# Recognition of a Thermodesulfobacteriota carrier domain by a helical minibinder

The starting design was an 88-residue minibinder directed at a carrier domain-containing protein from Thermodesulfobacteriota. All structures and binding outcomes described here came from prediction, and none was measured.

Target sequence: MQVTVEDLKKCFKNTIADDVLAQLDPAKPLAAQGMDSLALTAMAVVLQNTYKVTIGVEESISLKTLNDVVAFLNKA

Starting design: SLLMFMLMKVNREEAREGFFQYLDFEGLIKRGRKAFPGKSNDEIIDEAVDDFESVSKLAAKANGLPIDYEDIKLKAEVLEELLQERMN

Co-folded model of the target and the binder:
Amino acid sequence: MQVTVEDLKKCFKNTIADDVLAQLDPAKPLAAQGMDSLALTAMAVVLQNTYKVTIGVEESISLKTLNDVVAFLNKA
Amino acid sequence: SLLMFMLMKVNREEAREGFFQYLDFEGLIKRGRKAFPGKSNDEIIDEAVDDFESVSKLAAKANGLPIDYEDIKLKAEVLEELLQERMN
């Protein structure tokens, strides 16, 4: 699958505020950029529904940045 | 995890414990204030509770489960109470 950071930001459009999404650095940890536990959970659920993947405990620990998520989706 | 908590059926005491264990209250409030700088604390609370309900429904769908509206409403009420205690 060939997913980009822009594709991810589009799929989060109704989950995360537009201004917050636009300011996210894809190389920095999401948790350090104001993504609290509810926001991170919402993003994981949206990814599971959109890309038909499973994001369990191990993935939530290793997938810290948008770049990590892109790499994960493109290897799947 | 917060996802697991969302999908578990709980009573009020268990809901309070789950939020204390899995929800980042300070982070949630801070994100709400940044996203809605002109809104009152009560409006920020309402948005956060609405977000929790929406994510809970989506989580049930993502896991092939029926939406347990009764459980979600109980958790939403508890969350609102906890946020009001912190912000008001």
């Amino acid at each position: 699958m060939q997913v980009t950071v822009e594709d991810l930001k589009k799929c989060f459009k109704n989950t995360i505020a537009d201004d917050v999404l636009a300011q996210l650095d894809p190389a920095k940890p999401l948790a350090a950029q104001g993504m609290d536990s509810l926001a991170l959970t919402a993003m994981a659920v949206v990814l599971q529904n959109t890309y038909k993947v499973t994001i369990g405990v191990e993935e939530s620990i290793s997938l810290k940045t948008l770049n990590d998520v892109v790499a994960f989706l493109n290897k799947a | 995890s917060l996802l697991m908590f969302m999908l578990m059926k709980v009573n009020r005491e268990e809901a309070r414990e789950g939020f204390f264990q899995y929800l980042d209250f300070e982070g949630l409030i801070k994100r709400g204030r940044k996203a809605f700088p002109g809104k009152s604390n009560d409006e920020i609370i309402d948005e956060a509770v609405d977000d929790f309900e929406s994510v809970s429904k989506l989580a049930a769908k993502a896991n092939g489960l029926p939406i347990d509206y009764e459980d979600i409403k109980l958790k939403a009420e508890v969350l609102e109470e906890l946020l009001q205690e912190r912000m008001n």

The binder sat over the target's Asp36 and the helix that follows it. From binder helix 1, Leu2 lay against target Ser37 and Leu38, and Met6 against Thr41. Binder Tyr22 and Asp24 made backbone hydrogen bonds to Ser37, with Asp24 also resting on Asp36. From helix 3, Leu28 covered target Asp36 and Leu38, while Arg31 formed a salt bridge with Asp36 and leaned on Ala39. Helix 4 placed Phe52 against target Leu38, Val55 against Leu38 and Ala42, and Leu58 against Val45.

Each round made one or more swaps in the running best, initially the starting design, and compared the variant with it. Swapped residues always belong to the binder.

## Round 1: Lys73→Asp

Lys73, in helix 5, had no lasting contact with the target. Its swap to aspartate was predicted to be tolerated, with no gain, so the starting design stayed. Asp73 was equally uninvolved, which probably explains why reversing the charge mattered so little.

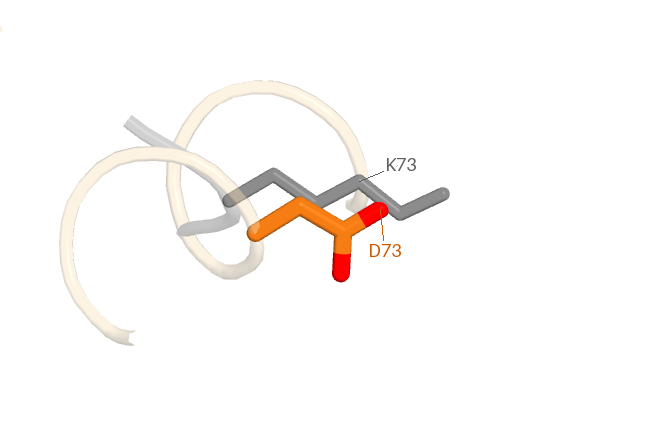
Lys73→Asp, with the old side chain gray and the new one orange; target residues, blue in these close-ups, are too distant to appear here. Here and below, any dashes link polar atoms that lie close in one sampled model; the description keeps to bonds found in a majority of the models.

## Round 2: Leu28→Ile

Leu28, in helix 3, lay against target Asp36 and Leu38. Isoleucine here was predicted to be severely damaging and was not kept. The variant could not be placed reliably on the target. Isoleucine is as large as leucine but branches nearer the backbone, so this site may depend on shape as well as hydrophobicity.

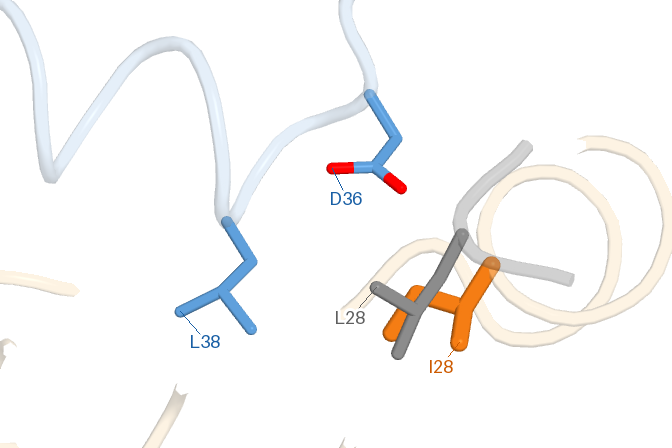
Leu28→Ile beside target Asp36 and Leu38.

## Round 3: Tyr22→Phe and Leu58→Ile

Tyr22, in helix 2, made a backbone hydrogen bond to target Ser37, and Leu58, in helix 4, rested on Val45. The pair of swaps was predicted to be highly damaging and was dropped. Ile58 still met Val45, but Phe22 only brushed Ser37. Losing the tyrosine hydroxyl may have shifted the backbone out of bonding position, although neither swap was tested alone.

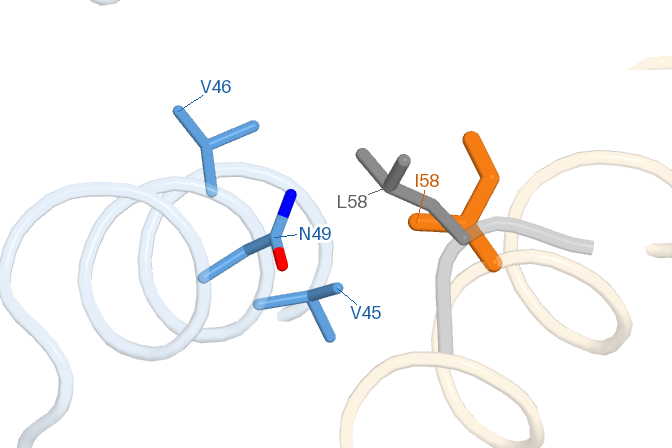
Leu58→Ile with target Val45, Val46 and Asn49.

## Round 4: Ala62→Gln

Ala62, in helix 4, grazed target Val45, Gln48 and Asn49. Glutamine was predicted to do severe damage, leaving the running best unchanged. No dependable binding arrangement emerged. A plausible reading is that the helices approach closely here, with room for a methyl group but not a long polar side chain.

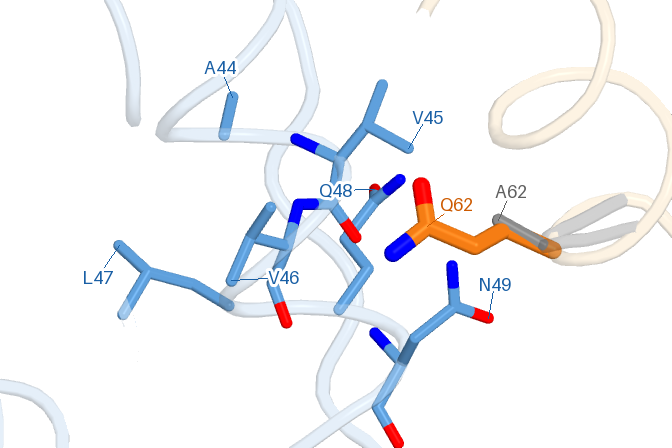
Ala62→Gln, laid onto the earlier design's pose, with target residues Ala44 through Asn49.

## Round 5: Gly27→Lys and Ala48→Tyr

Gly27, in helix 3, lightly touched target Asp36, and Ala48, in helix 4, lightly touched Leu38. Together the swaps were predicted to be very damaging, and both were discarded. The variant's position on the target was uncertain. Either larger side chain could have crowded the interface or disturbed the binder's fold.

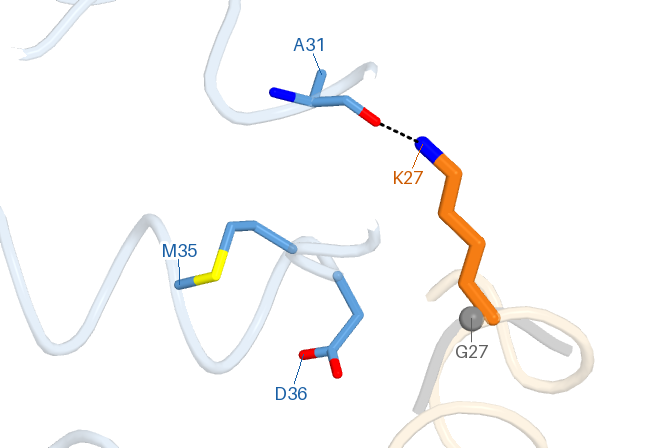
Gly27→Lys near target Ala31, Met35 and Asp36.

## Round 6: Leu28→Lys

This round returned to Leu28 and its contacts with target Asp36 and Leu38. Lysine was predicted to be severely damaging, so leucine remained. Again no reliable complex emerged. Although lysine could in principle pair with Asp36, this result and the isoleucine result together suggest a need for leucine's particular nonpolar shape against Leu38.

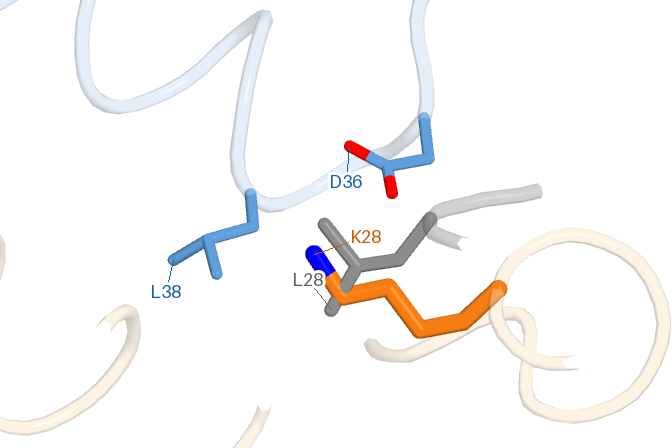
Lys in place of Leu28, beside target Asp36 and Leu38.

## Round 7: Lys34→Arg and Ala35→Asp

In helix 3, Lys34 had no persistent target contact and Ala35 just reached target Ala17. The combination was predicted to be advantageous and became the running best.

Arg34 now lay against target Val20, while Asp35 skimmed Ala17 and Val20. In helix 4, binder Asp51 gained contact with Leu38 and Ala59 with Val45. Arginine's broad, flat end may have extended the interface and helped seat the whole binder, but this round could not divide the credit between the swaps.

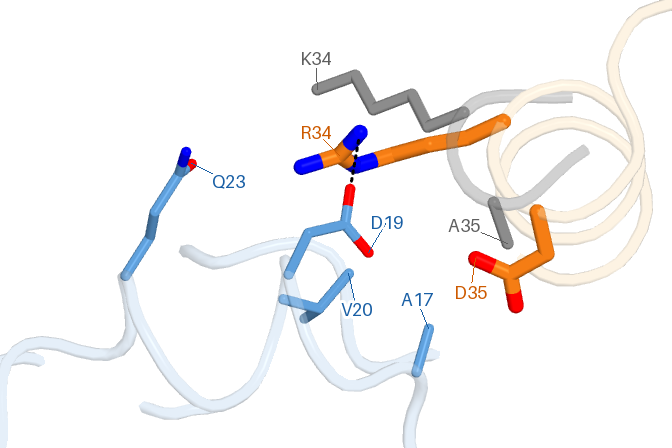
Lys34→Arg and Ala35→Asp with target Ala17, Asp19, Val20 and Gln23.

## Round 8: Tyr22→Pro and Leu58→Tyr

Tyr22 made its backbone hydrogen bond to target Ser37, while Leu58 now only grazed Val45 and Asn49. These swaps were predicted to be severely damaging and were set aside. The variant found no convincing placement. Proline restricts the backbone and lacks an amide hydrogen, so it could have disrupted the structure facing Ser37. The bulk of Tyr58 could also have been responsible.

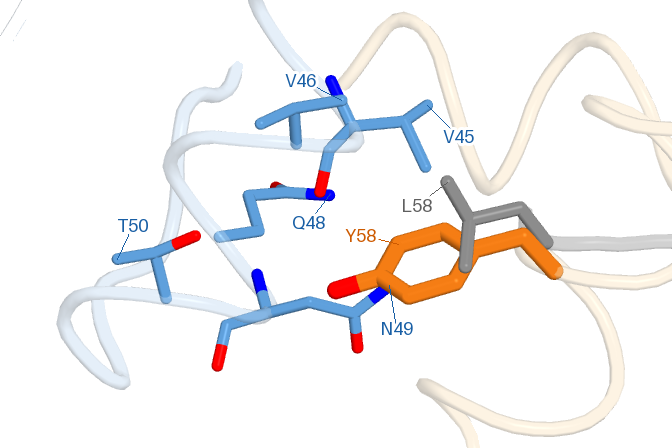
Leu58→Tyr, laid onto the earlier design's pose, with target Val45, Val46, Gln48, Asn49 and Thr50.

## Round 9: Gly32→Lys

Gly32, in helix 3, had no regular contact with the target. Lysine was predicted to be advantageous and was carried forward with Arg34 and Asp35. Lys32 made no lasting contact either, so the contacts did not explain the gain. Replacing a flexible glycine may have steadied the helix that presents Leu28 and Arg31.

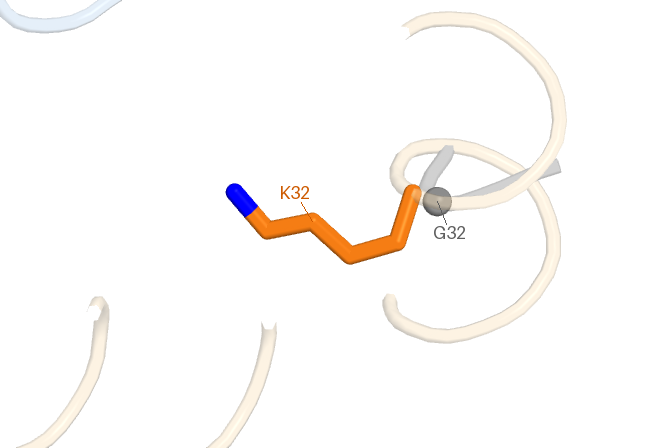
Gly32→Lys, with no target residue near enough to be drawn.

## Round 10: Leu58→Ala

In the running best, Leu58 again rested on target Val45. Shortening it to alanine was predicted to be tolerated but brought no improvement, and leucine stayed. Ala58 only brushed Val45 and Asn49. The full leucine contact therefore seemed dispensable, though that did not establish whether isoleucine or tyrosine would fit.

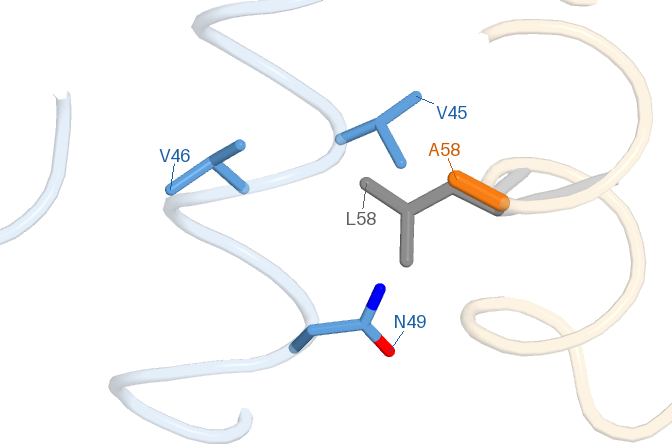
Leu58→Ala with target Val45, Val46 and Asn49.

## Round 11: Ala59→Gly and Lys61→Gln

In helix 4, Ala59 sat against target Val45 and Lys61 grazed Asn49. The prediction was that both together would be tolerated, and the running best stood. Gly59 scarcely reached Val45, and Gln61 still grazed Asn49. Binder Leu58 lost its hold on Val45, but Leu3 gained one and Val55 met Thr41, perhaps compensating.

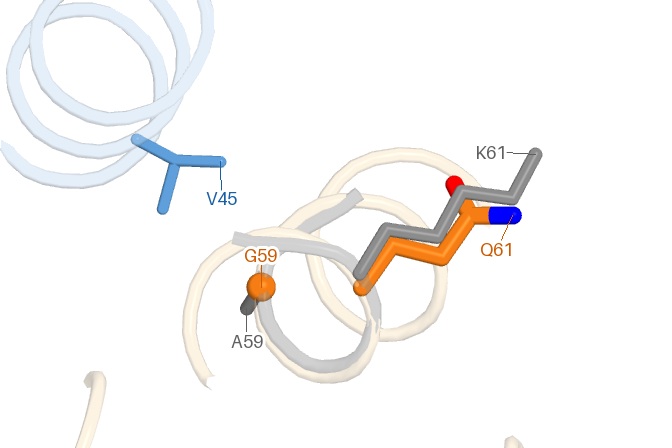
Ala59→Gly and Lys61→Gln, shown with target Val45.

## Round 12: Asp24→Ser

Asp24, in the loop before helix 3, rested on target Asp36 and made a backbone hydrogen bond to Ser37. Serine was predicted to be tolerated, without a benefit that warranted keeping it. Ser24 preserved the hydrogen bond and gave up the Asp36 contact, suggesting that backbone position mattered more here than the acidic side chain.

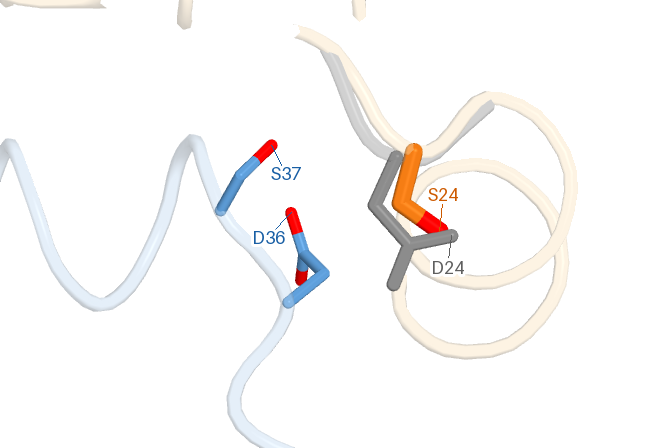
Asp24→Ser beside target Asp36 and Ser37.

## Round 13: Asp35→Ala

Asp35, in helix 3, now sat near the like charge of target Asp19. Restoring the original alanine was predicted to be damaging, so aspartate was retained. Ala35 merely brushed Ala17. Removing an apparent repulsion might have been expected to help, and the contacts did not explain why it hurt. Asp35 evidently contributed in this background, possibly by organizing the binder's nearby basic side chains.

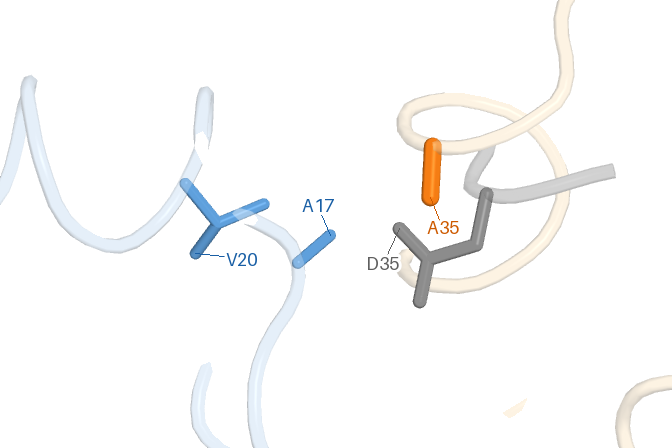
Asp35→Ala near target Ala17 and Val20.

## Round 14: Met4→Leu and Leu23→Phe

Met4, in helix 1, grazed target Val57, and loop residue Leu23 grazed Ser37 and Leu38. This pairing was predicted to be damaging and was not adopted.

Leu4 settled against Val57, Phe23 against Leu38, and binder Val55 against Thr41. However, binder Asp51 and Phe52 lost Leu38, and Leu58 lost Val45. The new contacts may have come at the expense of helix 4's fit, though neither swap was isolated.

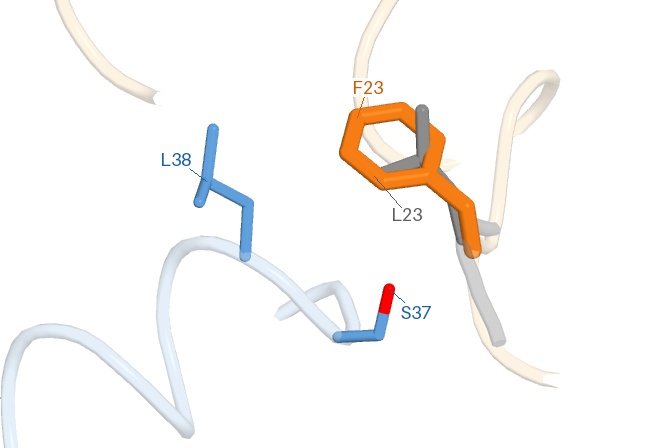
Leu23→Phe beside target Ser37 and Leu38.

## Round 15: Met6→Leu

Met6, in helix 1, lay against target Thr41. Leucine was predicted to be tolerated, leaving the running best as it was. The shorter Leu6 only skimmed Thr41, so close contact from this position was probably not essential.

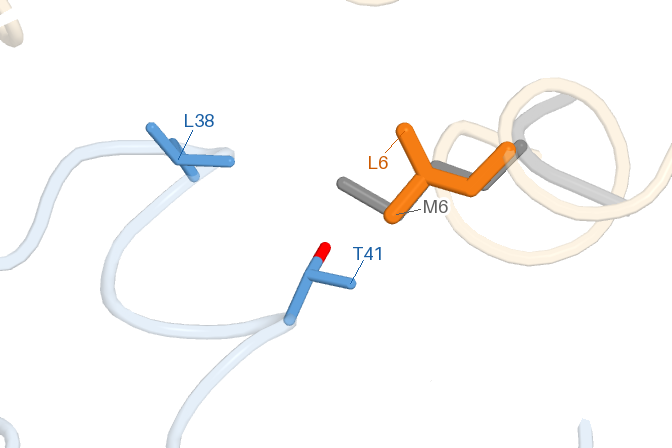
Met6→Leu with target Leu38 and Thr41.

## Round 16: Asp51→Asn

Asp51, in helix 4, rested against target Leu38. The swap to asparagine was predicted to be tolerated, offered no gain and was not kept. Asn51 held the same contact, suggesting that the side chain's size counted for more than its charge beside this nonpolar residue.

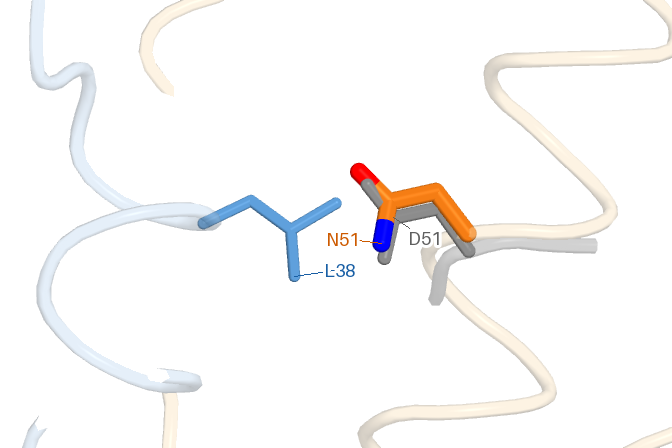
Asp51→Asn beside target Leu38.

## Round 17: Leu23→Phe and Arg31→Gln

Leu23 lightly touched target Ser37 and Leu38, while Arg31, in helix 3, formed the salt bridge with Asp36 and leaned on Ala39. The double swap was predicted to be severely damaging and was rejected.

Phe23 again met Leu38. Gln31 lay against target Gly34 and Asp36 and hydrogen-bonded to their backbone, but being neutral it could not form a salt bridge. Binder Tyr22 lost its bond to Ser37, Asp24 its contact with Asp36, and Asp51 its contact with Leu38. Losing the charge pair was a likely cause, but Phe23, present in another damaging pair, may have shared the blame.

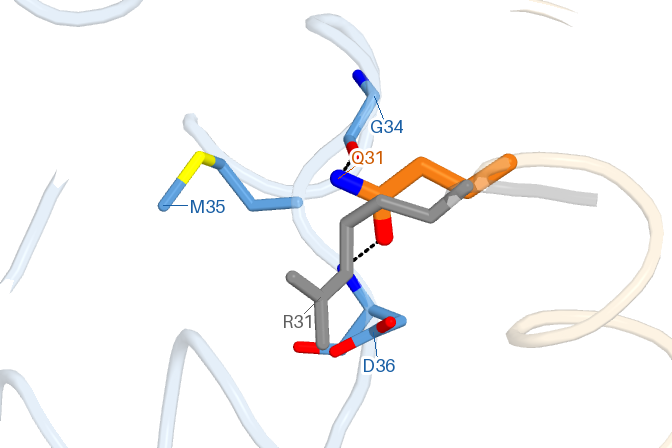
Arg31→Gln, with the old binder laid onto the new pose, beside target Gly34, Met35 and Asp36.

## Round 18: Ser1→Ile

Ser1, at the binder's N-terminus, had no stable target contact. Isoleucine was predicted to be highly damaging, and serine stayed. Ile1 brushed target Ser60, binder Val55 gained Thr41, and Leu58 lost Val45. Those last shifts had also appeared in the tolerated round 11, so the contacts did not account for so large a loss.

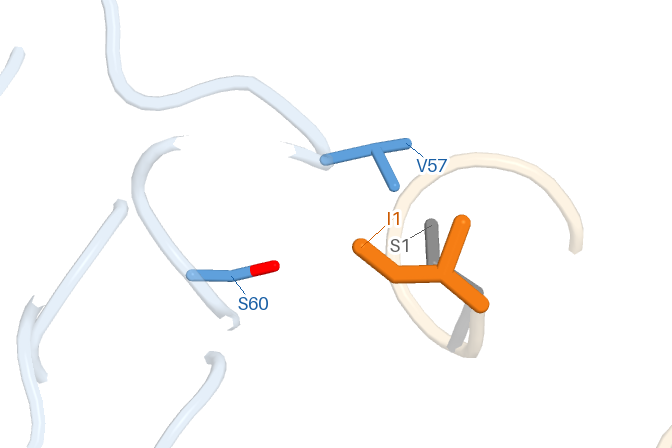
Ser1→Ile near target Val57 and Ser60.

## The final design

The best design overall was that of round 9, carrying Gly32→Lys, Lys34→Arg and Ala35→Asp, all in helix 3. It was predicted to be far better than the start, and its interface was modelled with confidence.

Final design: SLLMFMLMKVNREEAREGFFQYLDFEGLIKRKRRDFPGKSNDEIIDEAVDDFESVSKLAAKANGLPIDYEDIKLKAEVLEELLQERMN

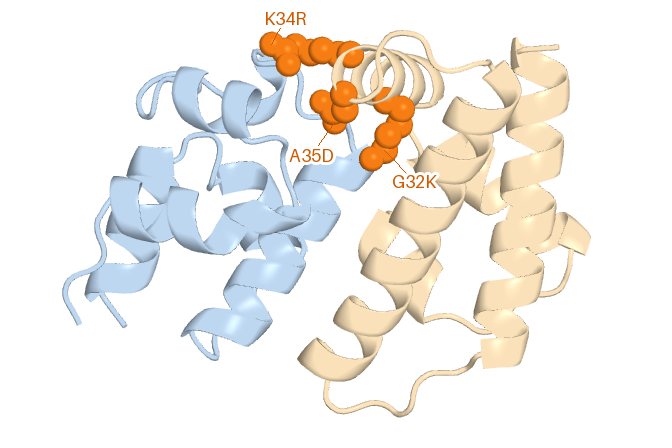
The final complex, with the target pale blue, the binder pale orange and the side chains that differ from the start as orange spheres.

## What the target wants from a binder

The predictions favored a close, largely nonpolar fit around target Leu38, supplied by binder Leu2, Leu28, Phe52 and Val55, with aspartate or asparagine at position 51. Position 28 wanted leucine over isoleucine or lysine. Beside this patch, the favored designs paired Arg31 with target Asp36 and made backbone hydrogen bonds to Ser37 from Tyr22 and either aspartate or serine at 24.

In helix 3, the predictions preferred lysine to glycine at 32, and Arg34 against target Val20 together with Asp35, despite the nearby target Asp19. Contacts from binder positions 6, 58 and 59 to target Thr41 and Val45 could be lightened at little predicted cost.

The swaps to avoid were glutamine for the small Ala62 and isoleucine for Ser1. Combinations that enlarged Gly27 and Ala48, replaced Tyr22 and Leu58, or included Phe23 were also disfavored, though their individual effects remained unresolved.